Designing a minibinder against a bacterial ribosomal protein

A phenylalanine stood out on the largely helical, hydrophobic face of our target, a bacterial ribosomal protein. Two helices of the starting design, an 89-residue minibinder with three in all, met over its ring. Every structure and every verdict on binding here came from computation, not from experiment.

The target sequence was: MPVLFLFFPFFVFAEGFERESIKEFIRYLYIAKGSCGELRTQILIAYELQYIDNKDFKFIYDKAKHISSLIANLIKYLKTLKR

The starting binder was: MSLREYAEETFEEVSDILEEIAEALKRPSSSEARALARGVTQLLVFVNFLERAAKLLEYDPPLTEEEIEAEYRALLAALRAVEEEERRR

A model of the two together, with the target as the first chain:
């Protein structure tokens, strides 16, 4: 199974980290949220292929959903700020 | 609560959860579950980068180009270290 792809940070980092700091941080957060989505997909595939059992799957998948919510809430908070 | 404080609390919780997931994935003897655990570790490295970036975003004056490049190089080095540890198993 492939590792998570983190190559998108290069593009965000190169495009304008030195400008609108909050906008750039939100871009990084969207990358992290996308990586978490990829993690959830890989967890589901691992379960379907029987590499992890049902109990581990439920625990891990629910935790991965929680991470997505935490990141989404931070993004929402940042979008209400004016700096 | 400041952006820095909120981001730090969020990333601390995310890091704790990622560590729980990585540990759960190491218990099966499957090499495929361990490969997924390595991917979780890479995400943890990226989350730690975001926590550091959040601290830098509240600097006044703004970050220098040298500081930005240093953070980028540190991220690449950490990701490479995860890949190298995977090859030792």
């Amino acid at each position: 199974m492939p590792v998570l792809f983190l190559f998108f940070p290069f593009f965000v980092f190169a495009e304008g980290f030195e400008r609108e700091s909050i906008k750039e941080f939100i871009r990084y957060l969207y990358i992290a949220k996308g990586s978490c989505g990829e993690l959830r997909t890989q967890i589901l595939i691992a379960y379907e292929l029987q590499y992890i059992d049902n109990k581990d799957f439920k625990f891990i998948y629910d935790k991965a959903k929680h991470i997505s919510s935490l990141i989404a809430n931070l993004i929402k908070y940042l979008k209400t700020l004016k700096r | 609560m400041s952006l820095r404080e909120y981001a730090e609390e969020t990333f601390e919780e995310v890091s704790d959860i990622l560590e729980e997931i990585a540990e759960a994935l190491k218990r099966p003897s499957s090499s495929e579950a361990r490969a997924l655990a390595r991917g979780v570790t890479q995400l943890l490295v990226f989350v730690n980068f975001l926590e550091r970036a959040a601290k830098l975003l509240e600097y006044d004056p703004p970050l220098t180009e040298e500081e930005i490049e240093a953070e980028y190089r540190a991220l690449l080095a950490a990701l490479r270290a995860v890949e190298e540890e995977e090859r030792r198993r």

That phenylalanine was target F25. Binder helix 1 ran along the target from Y77 to F59, while helix 2 crossed from Y51 back to F25. All substitutions were in the binder, each round building on the baseline, the best design up to that point.

Round 1. F46I was disfavored by the calculation. From helix 2, the phenylalanine had reached target L6, I31 and A32, whereas isoleucine kept only A32. The shorter, branched side chain probably could not span that patch, and the starting design remained the baseline.

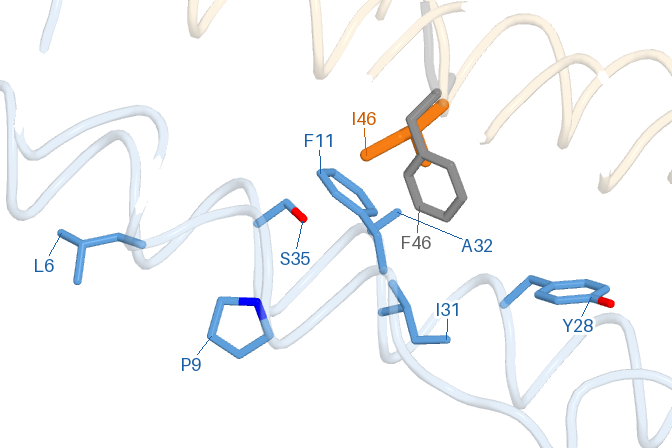
F46I near target L6, I31 and A32, with the old side chain gray, the new one orange and target residues blue. Dashes in these pictures mark polar contacts in a single prediction; the text goes by what most predictions agree on, which may be fewer bonds.

Round 2. T10A was expected to reduce affinity and was dropped. In helix 1, threonine had rested against target L70 and L74, but alanine only grazed L70. Even a small polar residue, it seemed, could supply useful packing through its methyl group.

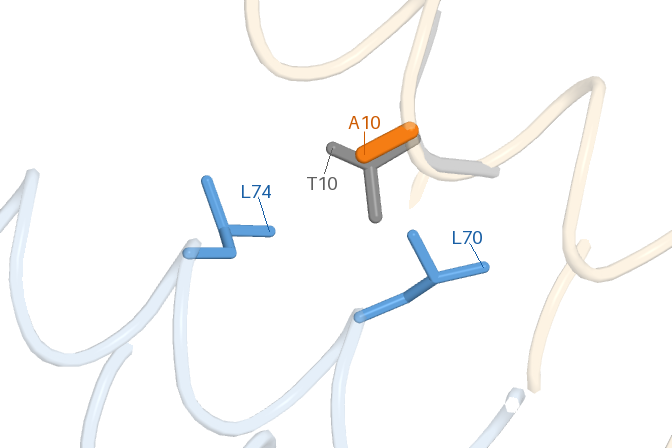
T10A beside target L70 and L74.

Round 3. L36M made no appreciable difference to predicted binding. Methionine in helix 2 retained the leucine's contacts with target Q42 and I43 while giving up L39. A flexible hydrophobe of similar size was apparently an adequate stand-in, but the baseline kept leucine.

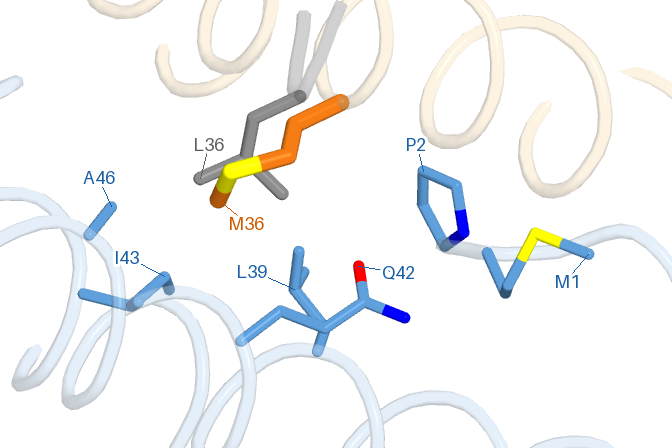
L36M with target L39, Q42 and I43.

Round 4. L36F+L57K was strongly disfavored by the calculation. The variant could not be placed reliably, so its contacts were unknown. Both helix 2 leucines had been packed, L36 against target L39, Q42 and I43, and L57 against target F17, S21 and F25. Either a rigid ring at the first site or a charge at the second might have been responsible.

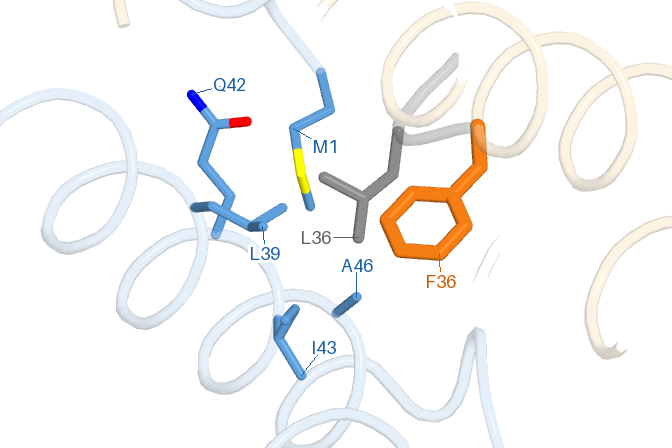
L36F, laid onto the earlier design's pose, near target L39, Q42 and I43.

Round 5. L3R+A7F+L25F was predicted to bind far worse, again without a trustworthy model of the complex. Along helix 1, L3 had touched target L78, A7 had tucked against target F25 and L74, and L25 had met target I60. Added charge or crowding could have disrupted these snug contacts, but no single substitution could be blamed.

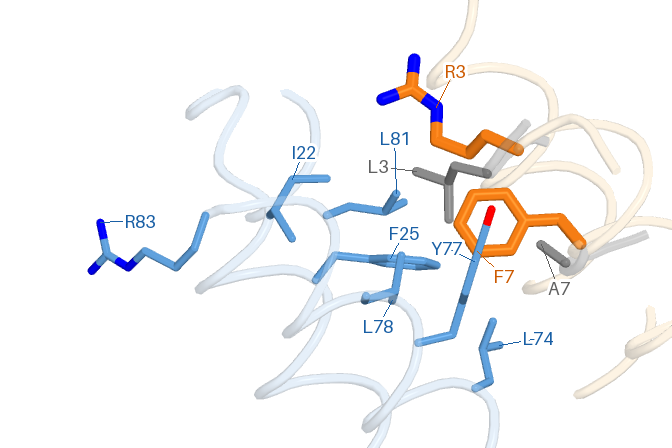
L3R and A7F among target F25, L74, Y77 and L78.

Round 6. I17D was expected to enhance affinity. Isoleucine in helix 1 had packed against target K63, H66 and I67. Aspartate still touched K63 and I67, and it added a salt bridge to K63 and a hydrogen bond to H66. This polar edge of the site evidently suited a carboxylate, and I17D entered the baseline.

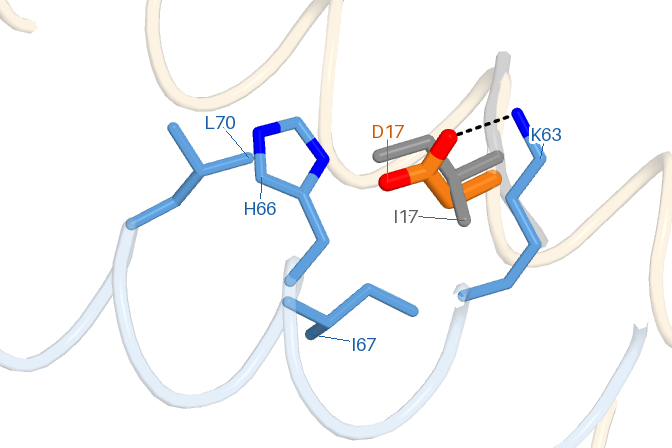
I17D with target K63, H66 and I67.

Round 7. E13G+L50V was expected to hurt binding badly, and no dependable pose emerged. Binder E13 had lain against target L70, and binder L50 against target F25 and Y28. Glycine tends to destabilize helices and valine has less reach than leucine, so either or both could have mattered.

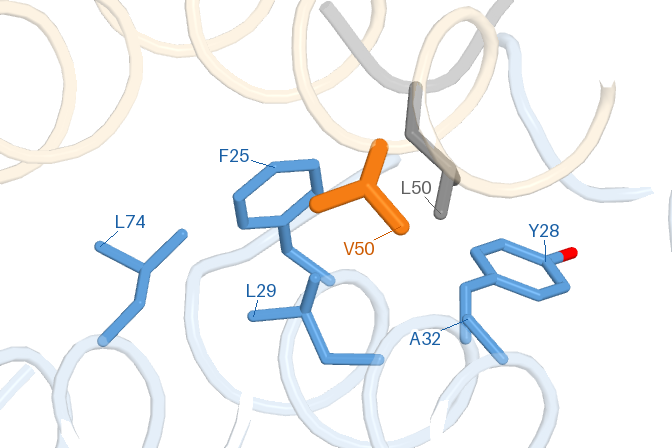
L50V, laid onto the earlier design's pose, near target F25 and Y28.

Round 8. Y6D was predicted to bind much worse. The tyrosine in helix 1 had covered target L74 and Y77. Aspartate kept contact with Y77 and even hydrogen-bonded to it, but lost L74. One hydrogen bond probably could not pay for putting a charge on this hydrophobic surface.

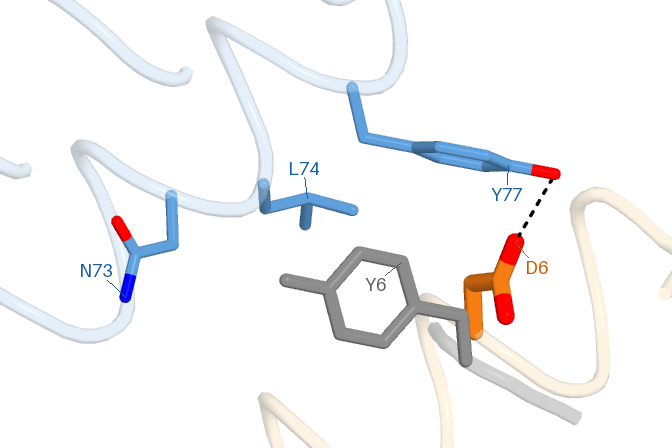
Y6D beside target L74 and Y77.

Round 9. The calculation heavily disfavored E32L+Q42I+L75A. In helix 2, L32 added target A46 to the existing Y51 contact, and position 42 exchanged target F8 for V3. Position 75, in helix 3, had no lasting target contact before or after. Binder L36 lost target L39 and I43, which may have contributed, though the three substitutions could not be separated.

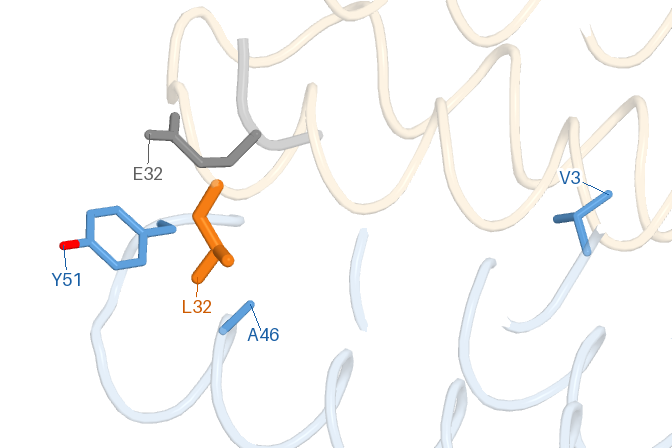
E32L near target V3, A46 and Y51.

Round 10. E20Y+S30L+L57W was expected to reduce affinity sharply. Binder Y20 touched target F59 and K63 but could not preserve the glutamate's salt bridge to K63. L30, in a loop, settled against target Y51, while W57 kept target F25 and traded E20 and S21 for V12, G16 and F17. The binder shifted, and its L25 left target I60, so the new packing may have come at the cost of the overall fit.

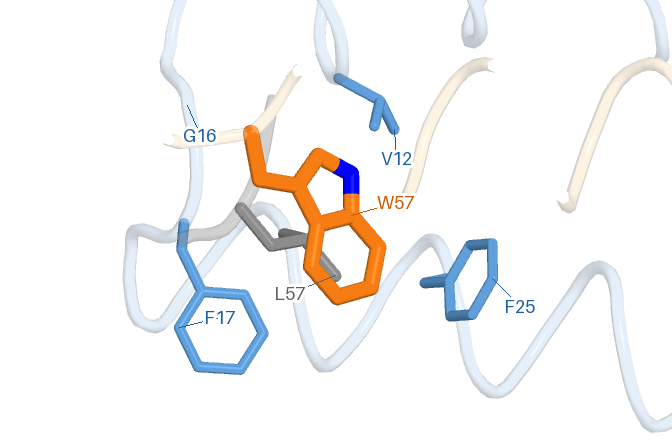
L57W with target V12, G16, F17 and F25, the old binder laid onto the new pose.

Round 11. L25W+S30Y+F49T was likewise predicted to bind far worse. Binder W25 reached target I43 as well as I60. Y30, replacing a serine that had just brushed target Y51, met I52, D56 and I60 and hydrogen-bonded to the D56 backbone. T49 gave up target F13. The pose moved and helix 1 lost contacts with target F59, I60 and A64, perhaps displaced by the two large rings.

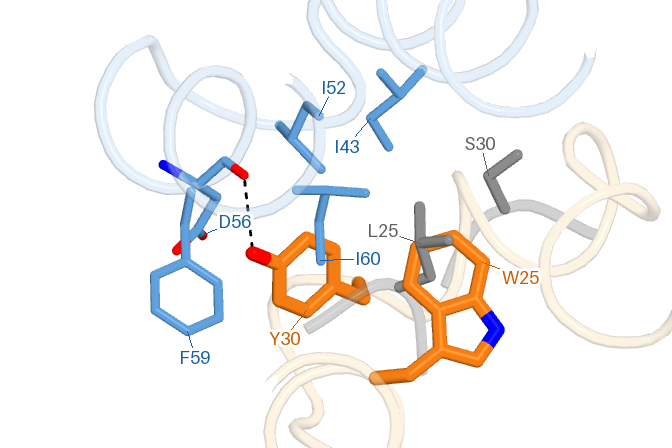
S30Y and L25W near target I43, I52, D56 and I60, the old binder laid onto the new pose.

Round 12. Y6V+L43F left expected affinity essentially unchanged and was not kept. Valine held target Y77 but lost L74, while F43 in helix 2 firmed up faint contacts with target A32, S35 and C36. A loss and a gain may have canceled, or both may have been minor.

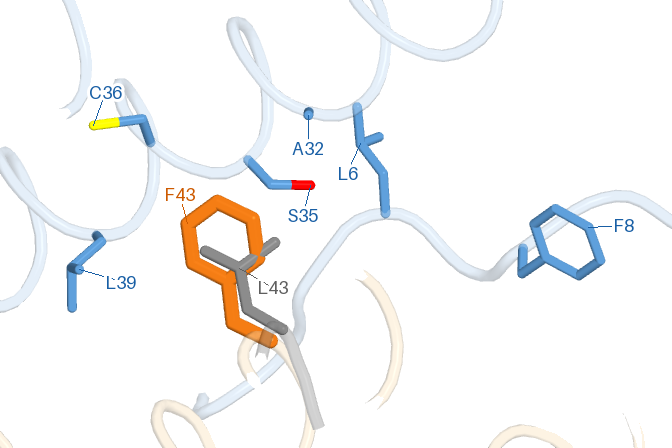
L43F with target A32, S35 and C36.

Round 13. G39E+F49K+E58F, all in helix 2, was favored by the calculation. Neither E39 nor K49 held a steady contact, whereas glycine had skimmed target L4 and L6 and phenylalanine had touched target F13. Position 58 went from an unengaged glutamate to a ring packed against target I22, F25 and L78. That hydrophobic contact was a plausible explanation, but it was never tested alone. All three substitutions joined the baseline.

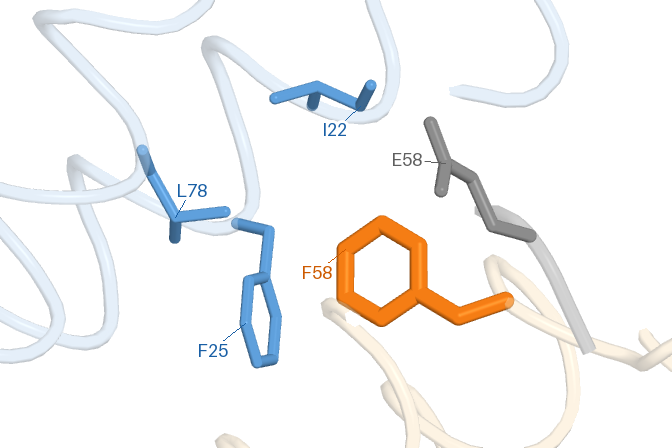
E58F with target I22, F25 and L78.

Round 14. L50V, now on its own, was expected to hurt binding. Leucine had touched target F25, Y28 and L29. Valine no longer reached L29, and nearby binder A53 lost target F25. The position appeared to need leucine's length, so L50 stayed.

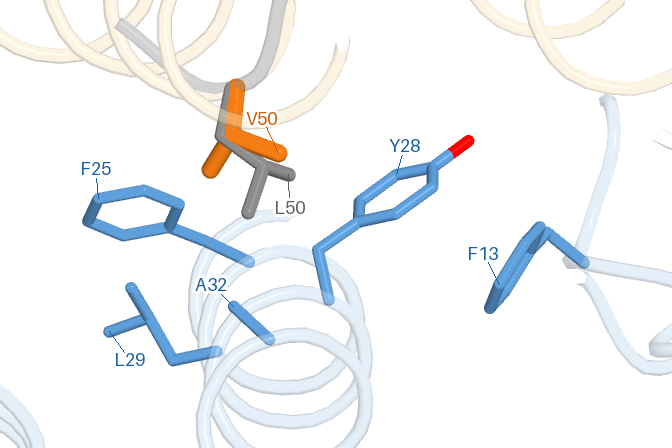
L50V near target F25, Y28 and L29.

Round 15. A53L+E86L was predicted to bind better, and both substitutions were carried forward. Leucine at 53 in helix 2 kept alanine's partner, target F25, presumably covering more of the ring. In helix 3, L86 made glancing contact with target S35, where glutamate had made no steady contact. The contacts did not settle which mattered more.

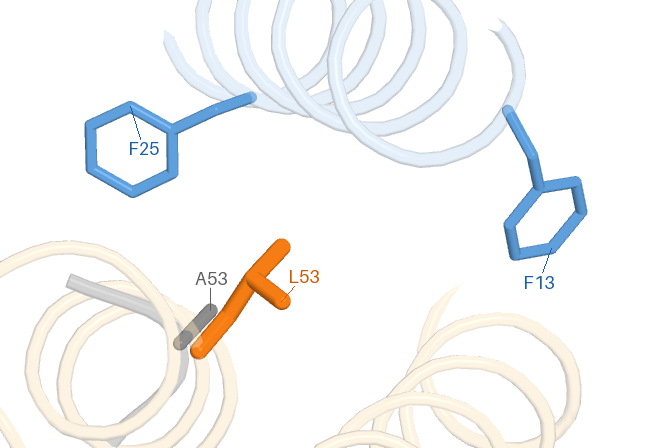
A53L beside target F13 and F25.

Round 16. Y6V+A33I came out about even in the calculation, leaving the baseline as it was. Valine retained only Y77 of the tyrosine's target partners, N73, L74 and Y77. I33 in helix 2 packed against target Y51 and I52, which alanine had scarcely reached. Together with rounds 8 and 12, this suggested that position 6 tolerated a smaller hydrophobe better than a charge, although Y6V never appeared alone.

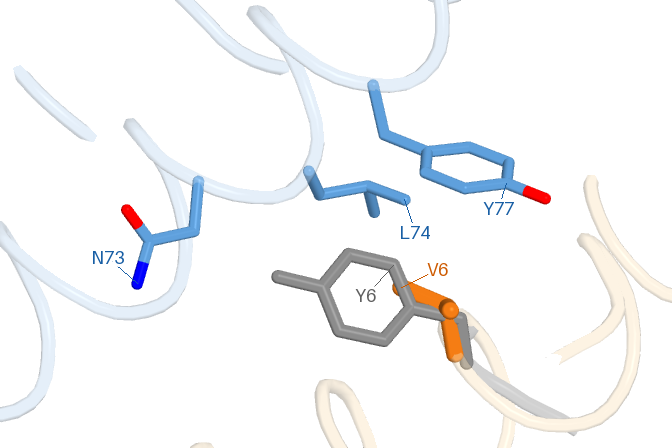
Y6V with target N73, L74 and Y77.

Round 17. F46P was disfavored by the calculation. The phenylalanine had been lying against target Y28, I31 and A32, and proline held none of them. Proline may also have distorted helix 2, as binder L36, L43 and L50 each lost a contact. As in round 1, removing this ring seemed costly.

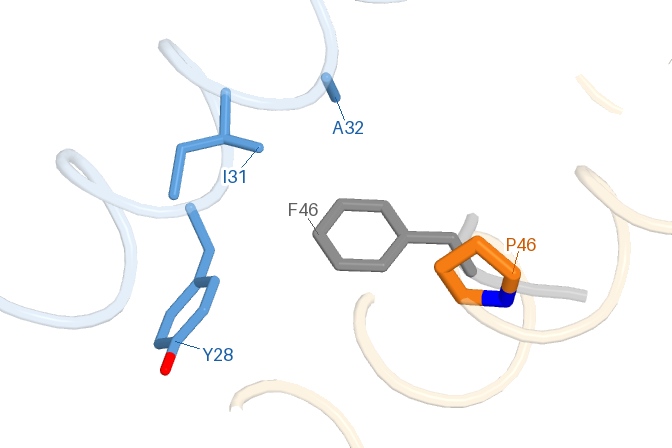
F46P near target Y28, I31 and A32.

The best design overall was the one from round 15, carrying I17D+G39E+F49K+A53L+E58F+E86L. It was predicted to bind far better than the start, with a confidently modelled interface.

Its sequence was: MSLREYAEETFEEVSDDLEEIAEALKRPSSSEARALAREVTQLLVFVNKLERLAKLLFYDPPLTEEEIEAEYRALLAALRAVEEELRRR

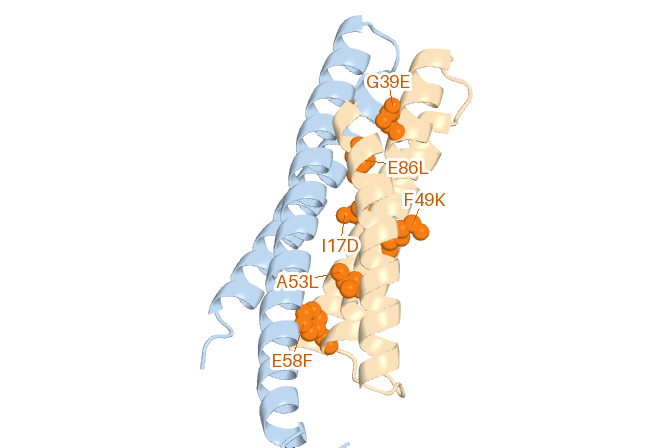
The final complex, with the target pale blue, the binder pale orange and side chains that differ from the start as orange spheres.

So what did this target want? The predictions favored hydrophobic cover around target F25, supplied by binder F11, L50, L53, A54 and F58, although the last additions to that cluster came with other substitutions. They preferred phenylalanine at binder 46, against target Y28, I31 and A32, and leucine over valine at 50. At 36, leucine or methionine served.

Along helix 1, the calculation favored an uncharged, hydrophobic side chain at 6 and threonine over alanine at 10, both facing the target's L70 to Y77 stretch. Acidic residues belonged near target K63 and H66, where binder D17 joined E20. The things to avoid, by these predictions, were a charge at 6, shorter side chains at 10, 46 or 50, and proline in helix 2. Combinations that put large rings at 25, 30 or 57 were also disfavored, even when they made new contacts.